Designing a minibinder against a DUF6841 domain-containing protein

The target was a DUF6841 domain-containing protein from Leptolyngbyaceae.

Target sequence: MNDAFTNSKTIASDPLILETFQDYAEAFETLDPSVILPFYQYPAILISEQKPVKITNKIIGWAAFKIAMTRLKRRGYDHSKTESLEVRQVRDNLAIITGTVIRYKKDNSELERFDLNYTLRKVKSDWKIIVGTLLEVAEKSA

Starting binder sequence: MKKEYEIIVASPMKEVELDNGDSAWIALFTLRYKENGKEKIKKAIRIFFEDPDNVKLTEKDVKKILKVLKKLKKKLK

In silico complex, binder last:
Amino acid sequence: MNDAFTNSKTIASDPLILETFQDYAEAFETLDPSVILPFYQYPAILISEQKPVKITNKIIGWAAFKIAMTRLKRRGYDHSKTESLEVRQVRDNLAIITGTVIRYKKDNSELERFDLNYTLRKVKSDWKIIVGTLLEVAEKSA
Amino acid sequence: MKKEYEIIVASPMKEVELDNGDSAWIALFTLRYKENGKEKIKKAIRIFFEDPDNVKLTEKDVKKILKVLKKLKKKLK
């Protein structure tokens, strides 16, 4: 067994990393681009099954989020739940969050489900998203 | 020169379907920024393409975009 990573001085991840992502996930439910823009450091990249979206500034970000949120609202989006979130702080200023996000309609029926992978960078005292990846998971029963 | 813009208001996004099946979106932004310590405001129209690295517009695409731009132009000051 290769155990090169284990040592008795492993430092736990900064709790602000998970807190920031959970705040972001809650902010996303507002479907207001202006509320989620501060969570990002620009330039940022959004990755999905489609072409990557390069968010070079807040104006491009606003438009990208507005387009996505408008479509999501039309499909009946109401709220999200994140599951199995795992935080790995890989450097003093760099962290990766993985897990699952599930989007629901108001009646709690499942709308869509993604595996998530977000990269955050610490800027001064704040953690900011620089890469957001959402990959669709096979749809559960209708 | 790096300016930090704040979005005050954005118009509704007008979606245009292009001949190749891609979408384009057009909106008018009212932006706040600081220049030499003084607060300033400007308006700008932006076009966002679904595939911004490979934009080719047919004559029909241009006509659709111009129609939207004509409506938004009235709001530029």

All structures and binding effects described here came from computation rather than from experiment.

The first candidate made the change R46->N in the binder's fourth strand, where the arginine lay against the target's I59. It was predicted to be harmless but no improvement, and the starting design remained the current lead. Asparagine still reached I59, which suggests that this contact needed neither arginine's length nor its charge.

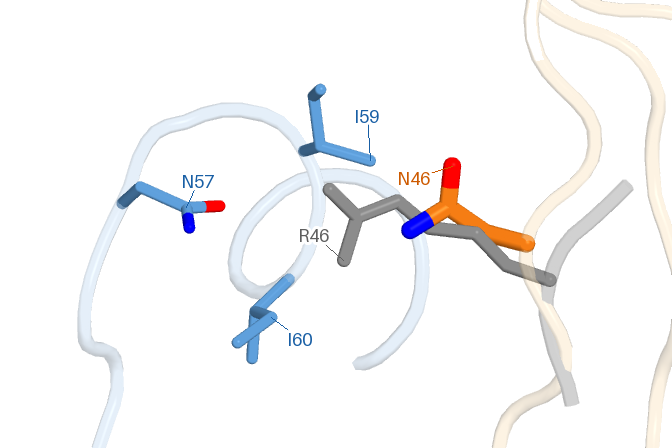
R46->N near the target's N57, I59 and I60, with the old side chain in gray, the new one in orange and target residues in blue. Each close-up shows one of several predicted models, with close polar atoms joined by dashes; some don't hold up in repeat predictions, and the text doesn't count them.

Two binder loop changes followed, E50->D and K56->Q, at positions with no steady hold on the target. This candidate ranked far better and became the current lead. D50 formed a salt bridge with the target's R71, while Q56 made no lasting contact. The binder's E15 switched from R71 to the target's R74, its D53 paired with the target's K51, and its W25 reached the target's T70, although its M13 lost the target's I67. The shorter acid probably let the binder engage more of the target's positive charges, but neither change was tested alone.

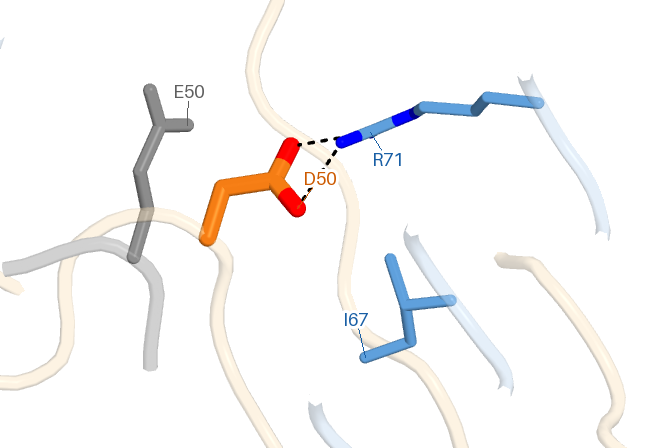
E50->D beside the target's I67 and R71.

A10->M and D50->Q altered a first-strand alanine that touched the target's W62 and the aspartate paired with the target's R71. The pair was predicted to be very damaging, and the binder could no longer be placed reliably. Glutamine lacks the charge for a salt bridge, and methionine may have been too large for the space beside W62.

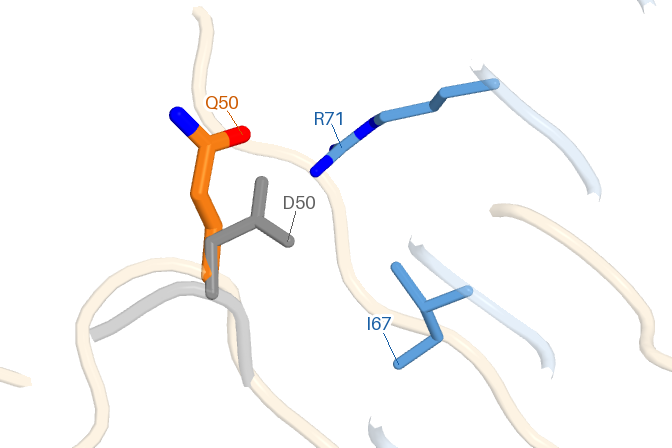
D50->Q overlaid on the earlier design's pose, with the target's I67 and R71.

The next candidate combined I7->L and F48->S. In the binder's first strand, I7 rested on the target's I59 and W62, while F48 in the fourth strand covered the target's I60 and A63. It ranked far worse, with no dependable binding arrangement. Replacing an aromatic ring with a small polar group likely uncovered hydrophobic target surface, though leucine's different branching could also have mattered.

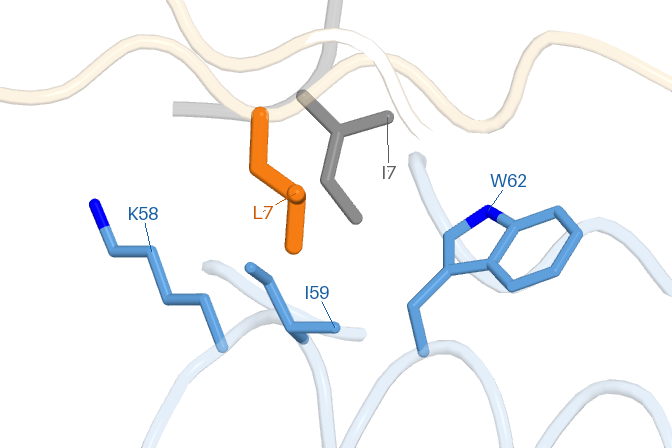
I7->L overlaid on the earlier design's pose, with the target's K58, I59 and W62.

V9->P changed a first-strand binder residue that had no regular contact with the target. The result was expected to be a much weaker binder. Proline did touch the target's W62, and the binder's E15 regained the target's R71, but A10 lost W62 and W25 lost the target's T70. Proline restricts the backbone and cannot donate a backbone hydrogen bond, so it may have distorted the strand that positioned A10.

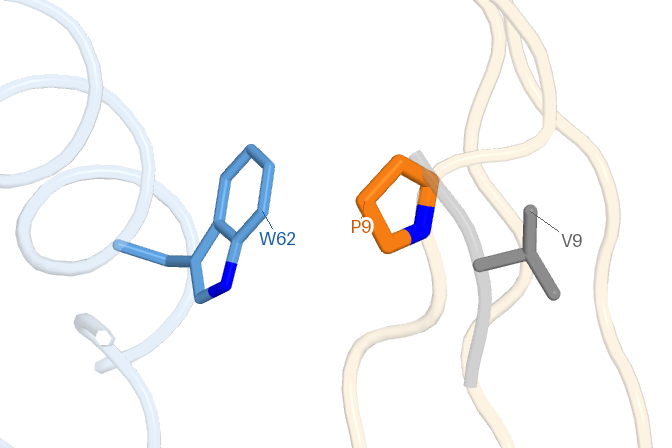
V9->P near the target's W62, with the old binder superimposed on the new pose.

L31->W and D53->Y put aromatic rings in place of a third-strand leucine touching the target's I59 and a loop aspartate paired with the target's K51. Together they were predicted to be harmful. W31 still met I59, Y53 made no steady contact, and the binder's M13 traded the target's K66 for I67. The lost salt bridge was a plausible cost, and the larger ring at 31 found no new partner to offset it.

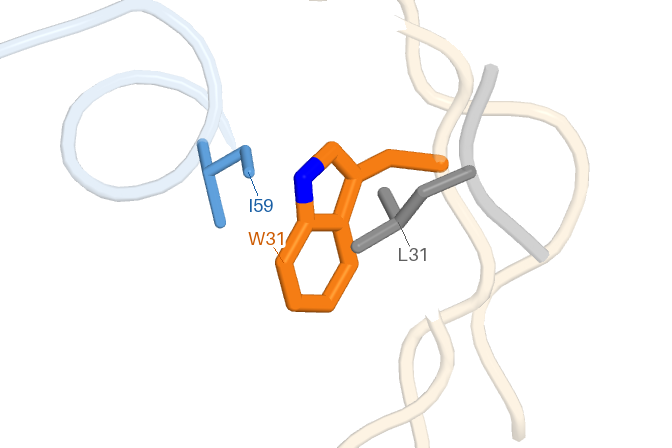
L31->W next to the target's I59.

Then came A10->G and E15->I, affecting the binder's contact with the target's W62 and its second-strand salt bridge to the target's R74. This candidate ranked far below the current lead, and its position on the target was uncertain. Glycine removes alanine's methyl group and loosens the backbone, while isoleucine cannot balance an arginine's charge. Either could have been responsible.

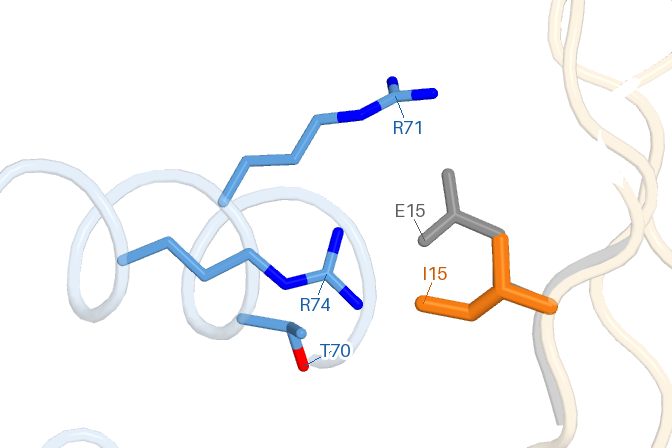
E15->I overlaid on the earlier design's pose, with the target's T70, R71 and R74.

E15->W was paired with W25->Y. Binder E15 held the target's R74, and W25, in the third strand, lay across the target's helical residues I67, T70 and R71. The changes were predicted to be highly damaging, and no trustworthy pose emerged. Besides giving up the salt bridge, this candidate offered a smaller ring at 25, which probably covered that stretch of helix less well.

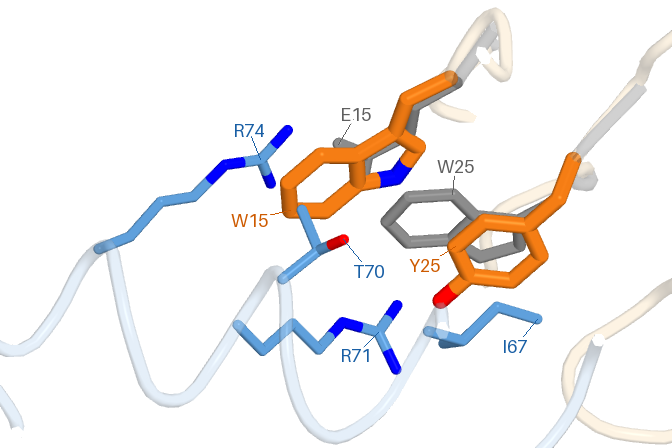
W25->Y and E15->W overlaid on the earlier design's pose, with the target's I67, T70, R71 and R74.

A10->S added a hydroxyl group to the binder residue facing the target's W62, and D50->N neutralized the partner of the target's R71. The candidate was expected to be a far weaker binder, and its docking was unreliable. Asparagine has nearly the shape of aspartate, so the result hinted that charge mattered at 50, although the serine prevented a clean conclusion.

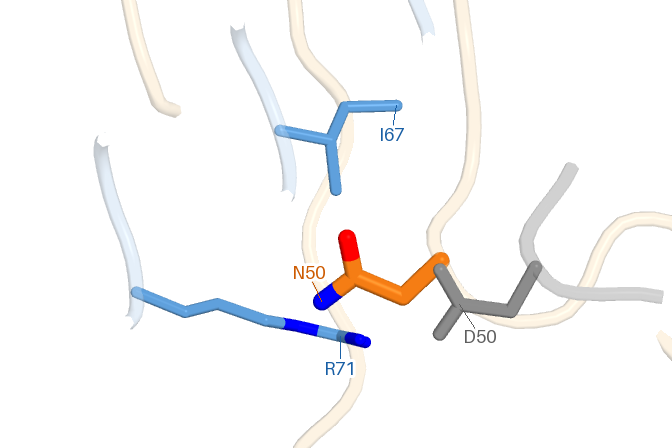
D50->N with the target's I67 and R71.

A44->I enlarged a residue in the binder's fourth strand that made no consistent target contact. It ranked worse. Isoleucine made none either, while the binder's M13 recovered the target's I67 and its E15 recovered the target's R71. These contacts did not explain the decline.

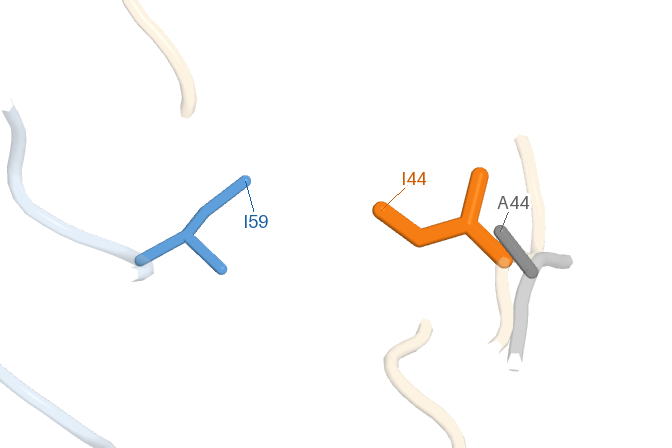
A44->I in the neighborhood of the target's I59.

W25->R and D50->W replaced the binder's ring over the target's I67, T70 and R71 and its acid paired with R71. The combination was predicted to be severely harmful. The binder adopted a different pose, with R25 against the target's W62 and W50 against the target's D32, P33 and K66, including a backbone hydrogen bond to K66. Removing an acid and adding a positive charge near R71 likely undermined the earlier arrangement, and the new contacts did not make up for it.

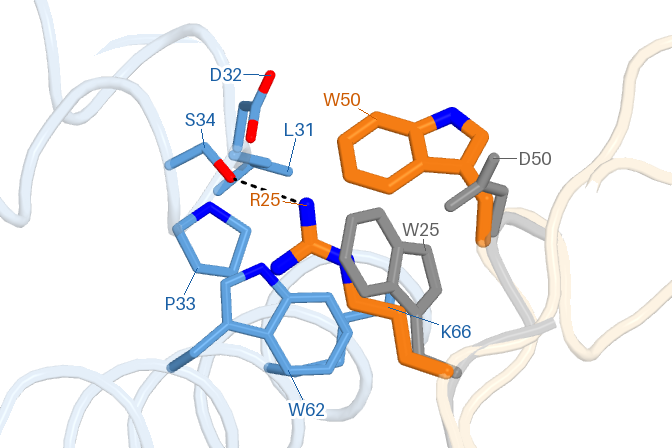
W25->R and D50->W with the target's L31, D32, P33, S34, W62 and K66, the old binder superimposed on the new pose.

R46->G removed the binder's fourth-strand side chain that leaned on the target's I59. This was predicted to be advantageous, and the candidate became the current lead. Glycine itself had no steady contact, but the binder's F48 now reached I59 and its M13 regained the target's I67. Since asparagine here had made little difference, losing the charge was probably not enough. Clearing away the side chain may have let nearby hydrophobic residues settle closer.

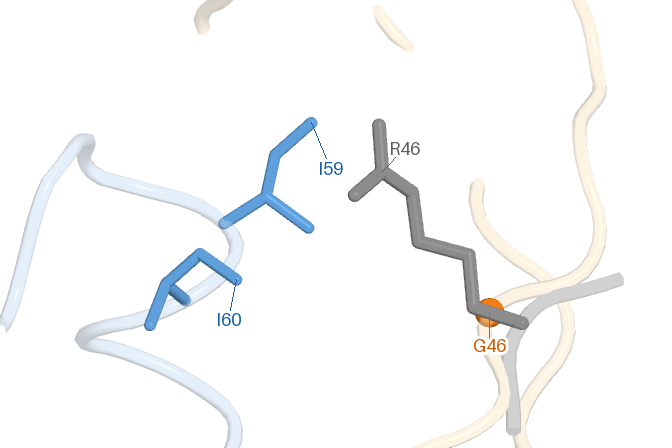
R46->G beside the target's I59 and I60.

E17->P and A27->V, in the binder's second and third strands, changed residues that both lacked stable target contacts. The candidate ranked better and took over as the current lead. V27 touched the target's W62, P17 stayed out of contact, and the binder's L31 and F48 both lost the target's I59. Valine suits a strand and may have filled a gap beside the tryptophan, but an indirect benefit from proline could not be excluded.

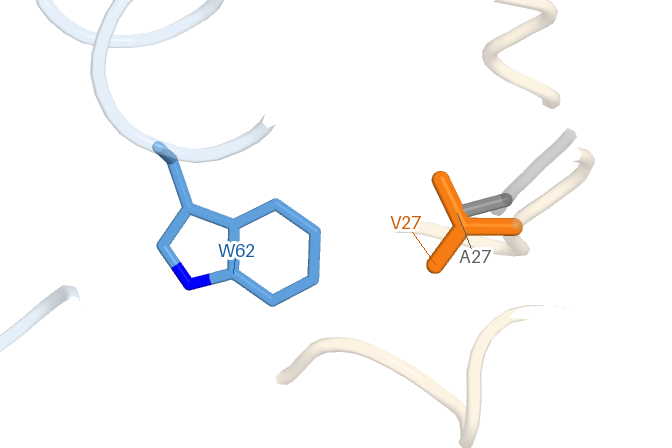
A27->V next to the target's W62.

A10->S returned, now with F29->H. Binder A10 touched the target's W62, and F29, in the third strand, spanned the target's I59 and W62. The pair was predicted to be strongly damaging. Both new residues met W62, but H29 did not reach I59. Elsewhere, binder M13 lost the target's A63 and D53 lost its close packing with the target's K51, while W25 gained the target's R74 and F48 regained I59. Polar groups were probably a poor match for this hydrophobic patch.

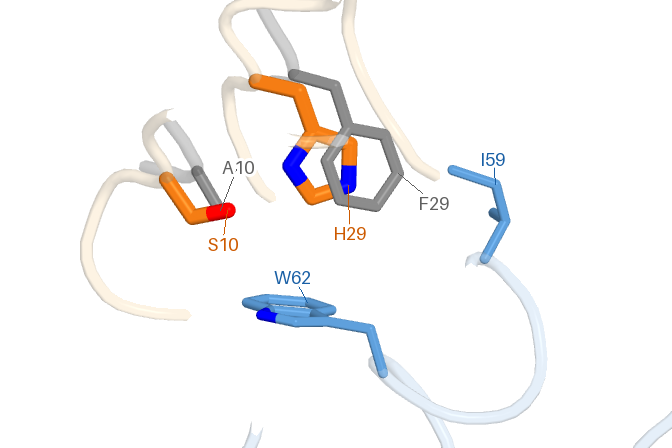
F29->H and A10->S with the target's I59 and W62.

M13->A and D53->N changed two binder loops. The methionine stretched over the target's W62, A63, K66 and I67, and the aspartate lay against the target's K51 in a salt bridge. This candidate ranked much worse. A13 retained only K66, N53 had no lasting partner, and the binder's W25 lost the target's R71, though F48 picked up the target's I59. The loss of both broad hydrophobic coverage and a charge pair likely accounted for the drop.

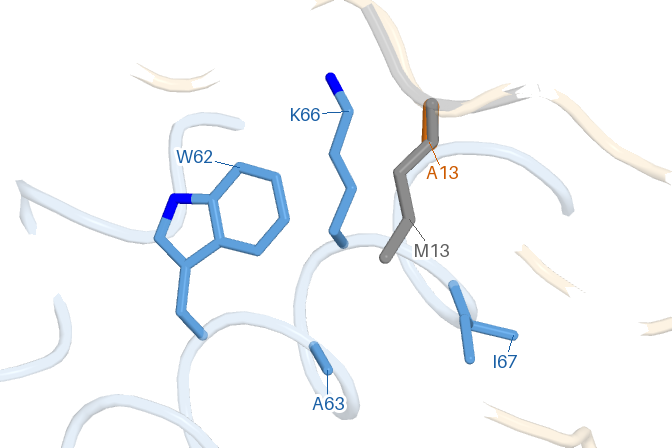
M13->A with the target's W62, A63, K66 and I67.

With A10->V and E15->R, the binder residue against the target's W62 grew and the partner of the target's R74 reversed its charge. A much weaker binder was expected from the resulting model. V10 kept W62, but R15 held nothing steadily. Binder M13, W25 and D53 lost packing with the target's A63, R71 and K51, respectively, while L31 regained the target's I59. Repulsion from the target's arginines was a likely cause, perhaps compounded by crowding at 10.

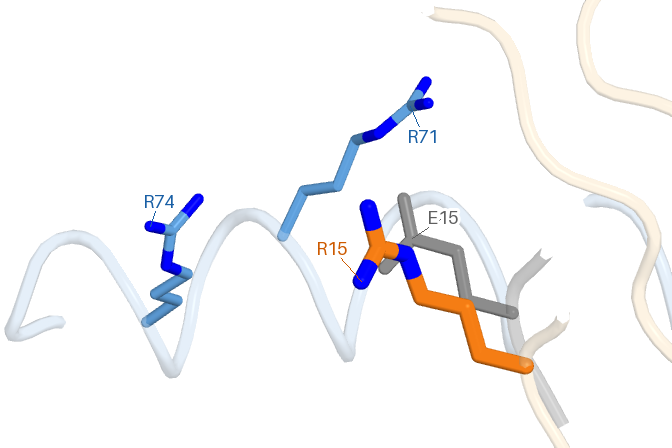
E15->R near the target's R71 and R74.

K3->E reversed a charge in the binder's opening loop, which had no steady contact with the target. It was predicted to be tolerated, leaving the ranking about the same and the current lead in place. The glutamate found no partner, suggesting that extra negative charge did little away from the target's basic residues.

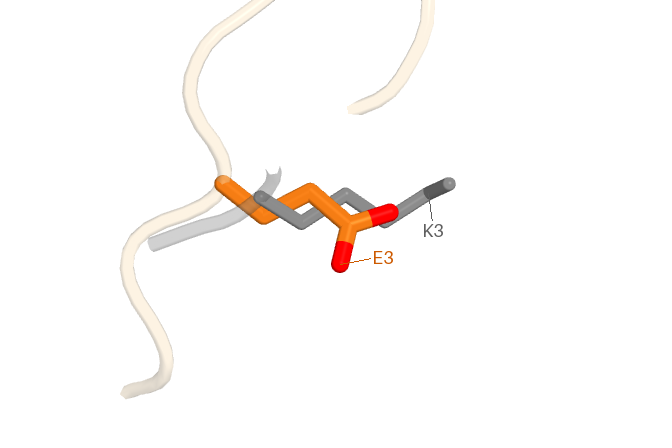
K3->E, with no target residue close enough to be drawn.

Y5->R and A10->P replaced a binder loop tyrosine resting on the target's I59 and the alanine against the target's W62. This candidate ranked worse. P10 preserved the W62 contact, but R5 did not hold I59, which the binder's L31 touched again. Losing the aromatic cover on I59 may have been the cost, or proline may have strained the strand.

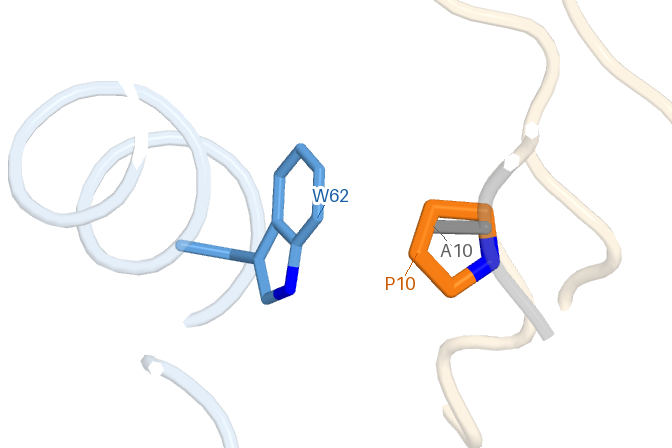
A10->P beside the target's W62.

The best design overall carried E17->P, A27->V, R46->G, E50->D and K56->Q. It ranked far better than the starting design, and its interface was predicted with confidence.

Final binder sequence: MKKEYEIIVASPMKEVPLDNGDSAWIVLFTLRYKENGKEKIKKAIGIFFDDPDNVQLTEKDVKKILKVLKKLKKKLK

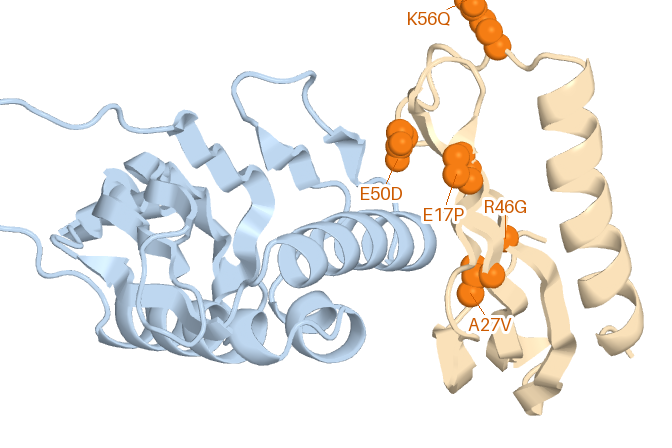
The whole final complex, with the target in pale blue, the binder in pale orange and side chains that differ from the start as orange spheres.

The predictions favored a binder that covered the target's hydrophobic helical surface and placed acids at the basic residues around it. Nonpolar or aromatic side chains at binder Y5, I7, A10, V27 and F29 surrounded the target's I59 and W62, and F48 covered A63. The long M13 spanned the target's W62, A63, K66 and I67, and the broad W25 ring lay over I67, T70 and R71. Among the binder's acids, E15 paired with the target's R74, D50 with R71, and D51 and D53 with K51. At binder position 46, glycine was preferred to a side chain touching I59.

The predictions disfavored proline at binder position 9 and isoleucine at 44. Candidates also ranked worse whenever they removed the acid at 15, 50 or 53, replaced A10, shrank M13 or W25, or put more polar residues at 5, 29 or 48. Those changes all came in pairs, so they gave firmer support to preserving the overall pattern of hydrophobic cover and matched charges than to a rule for any single position.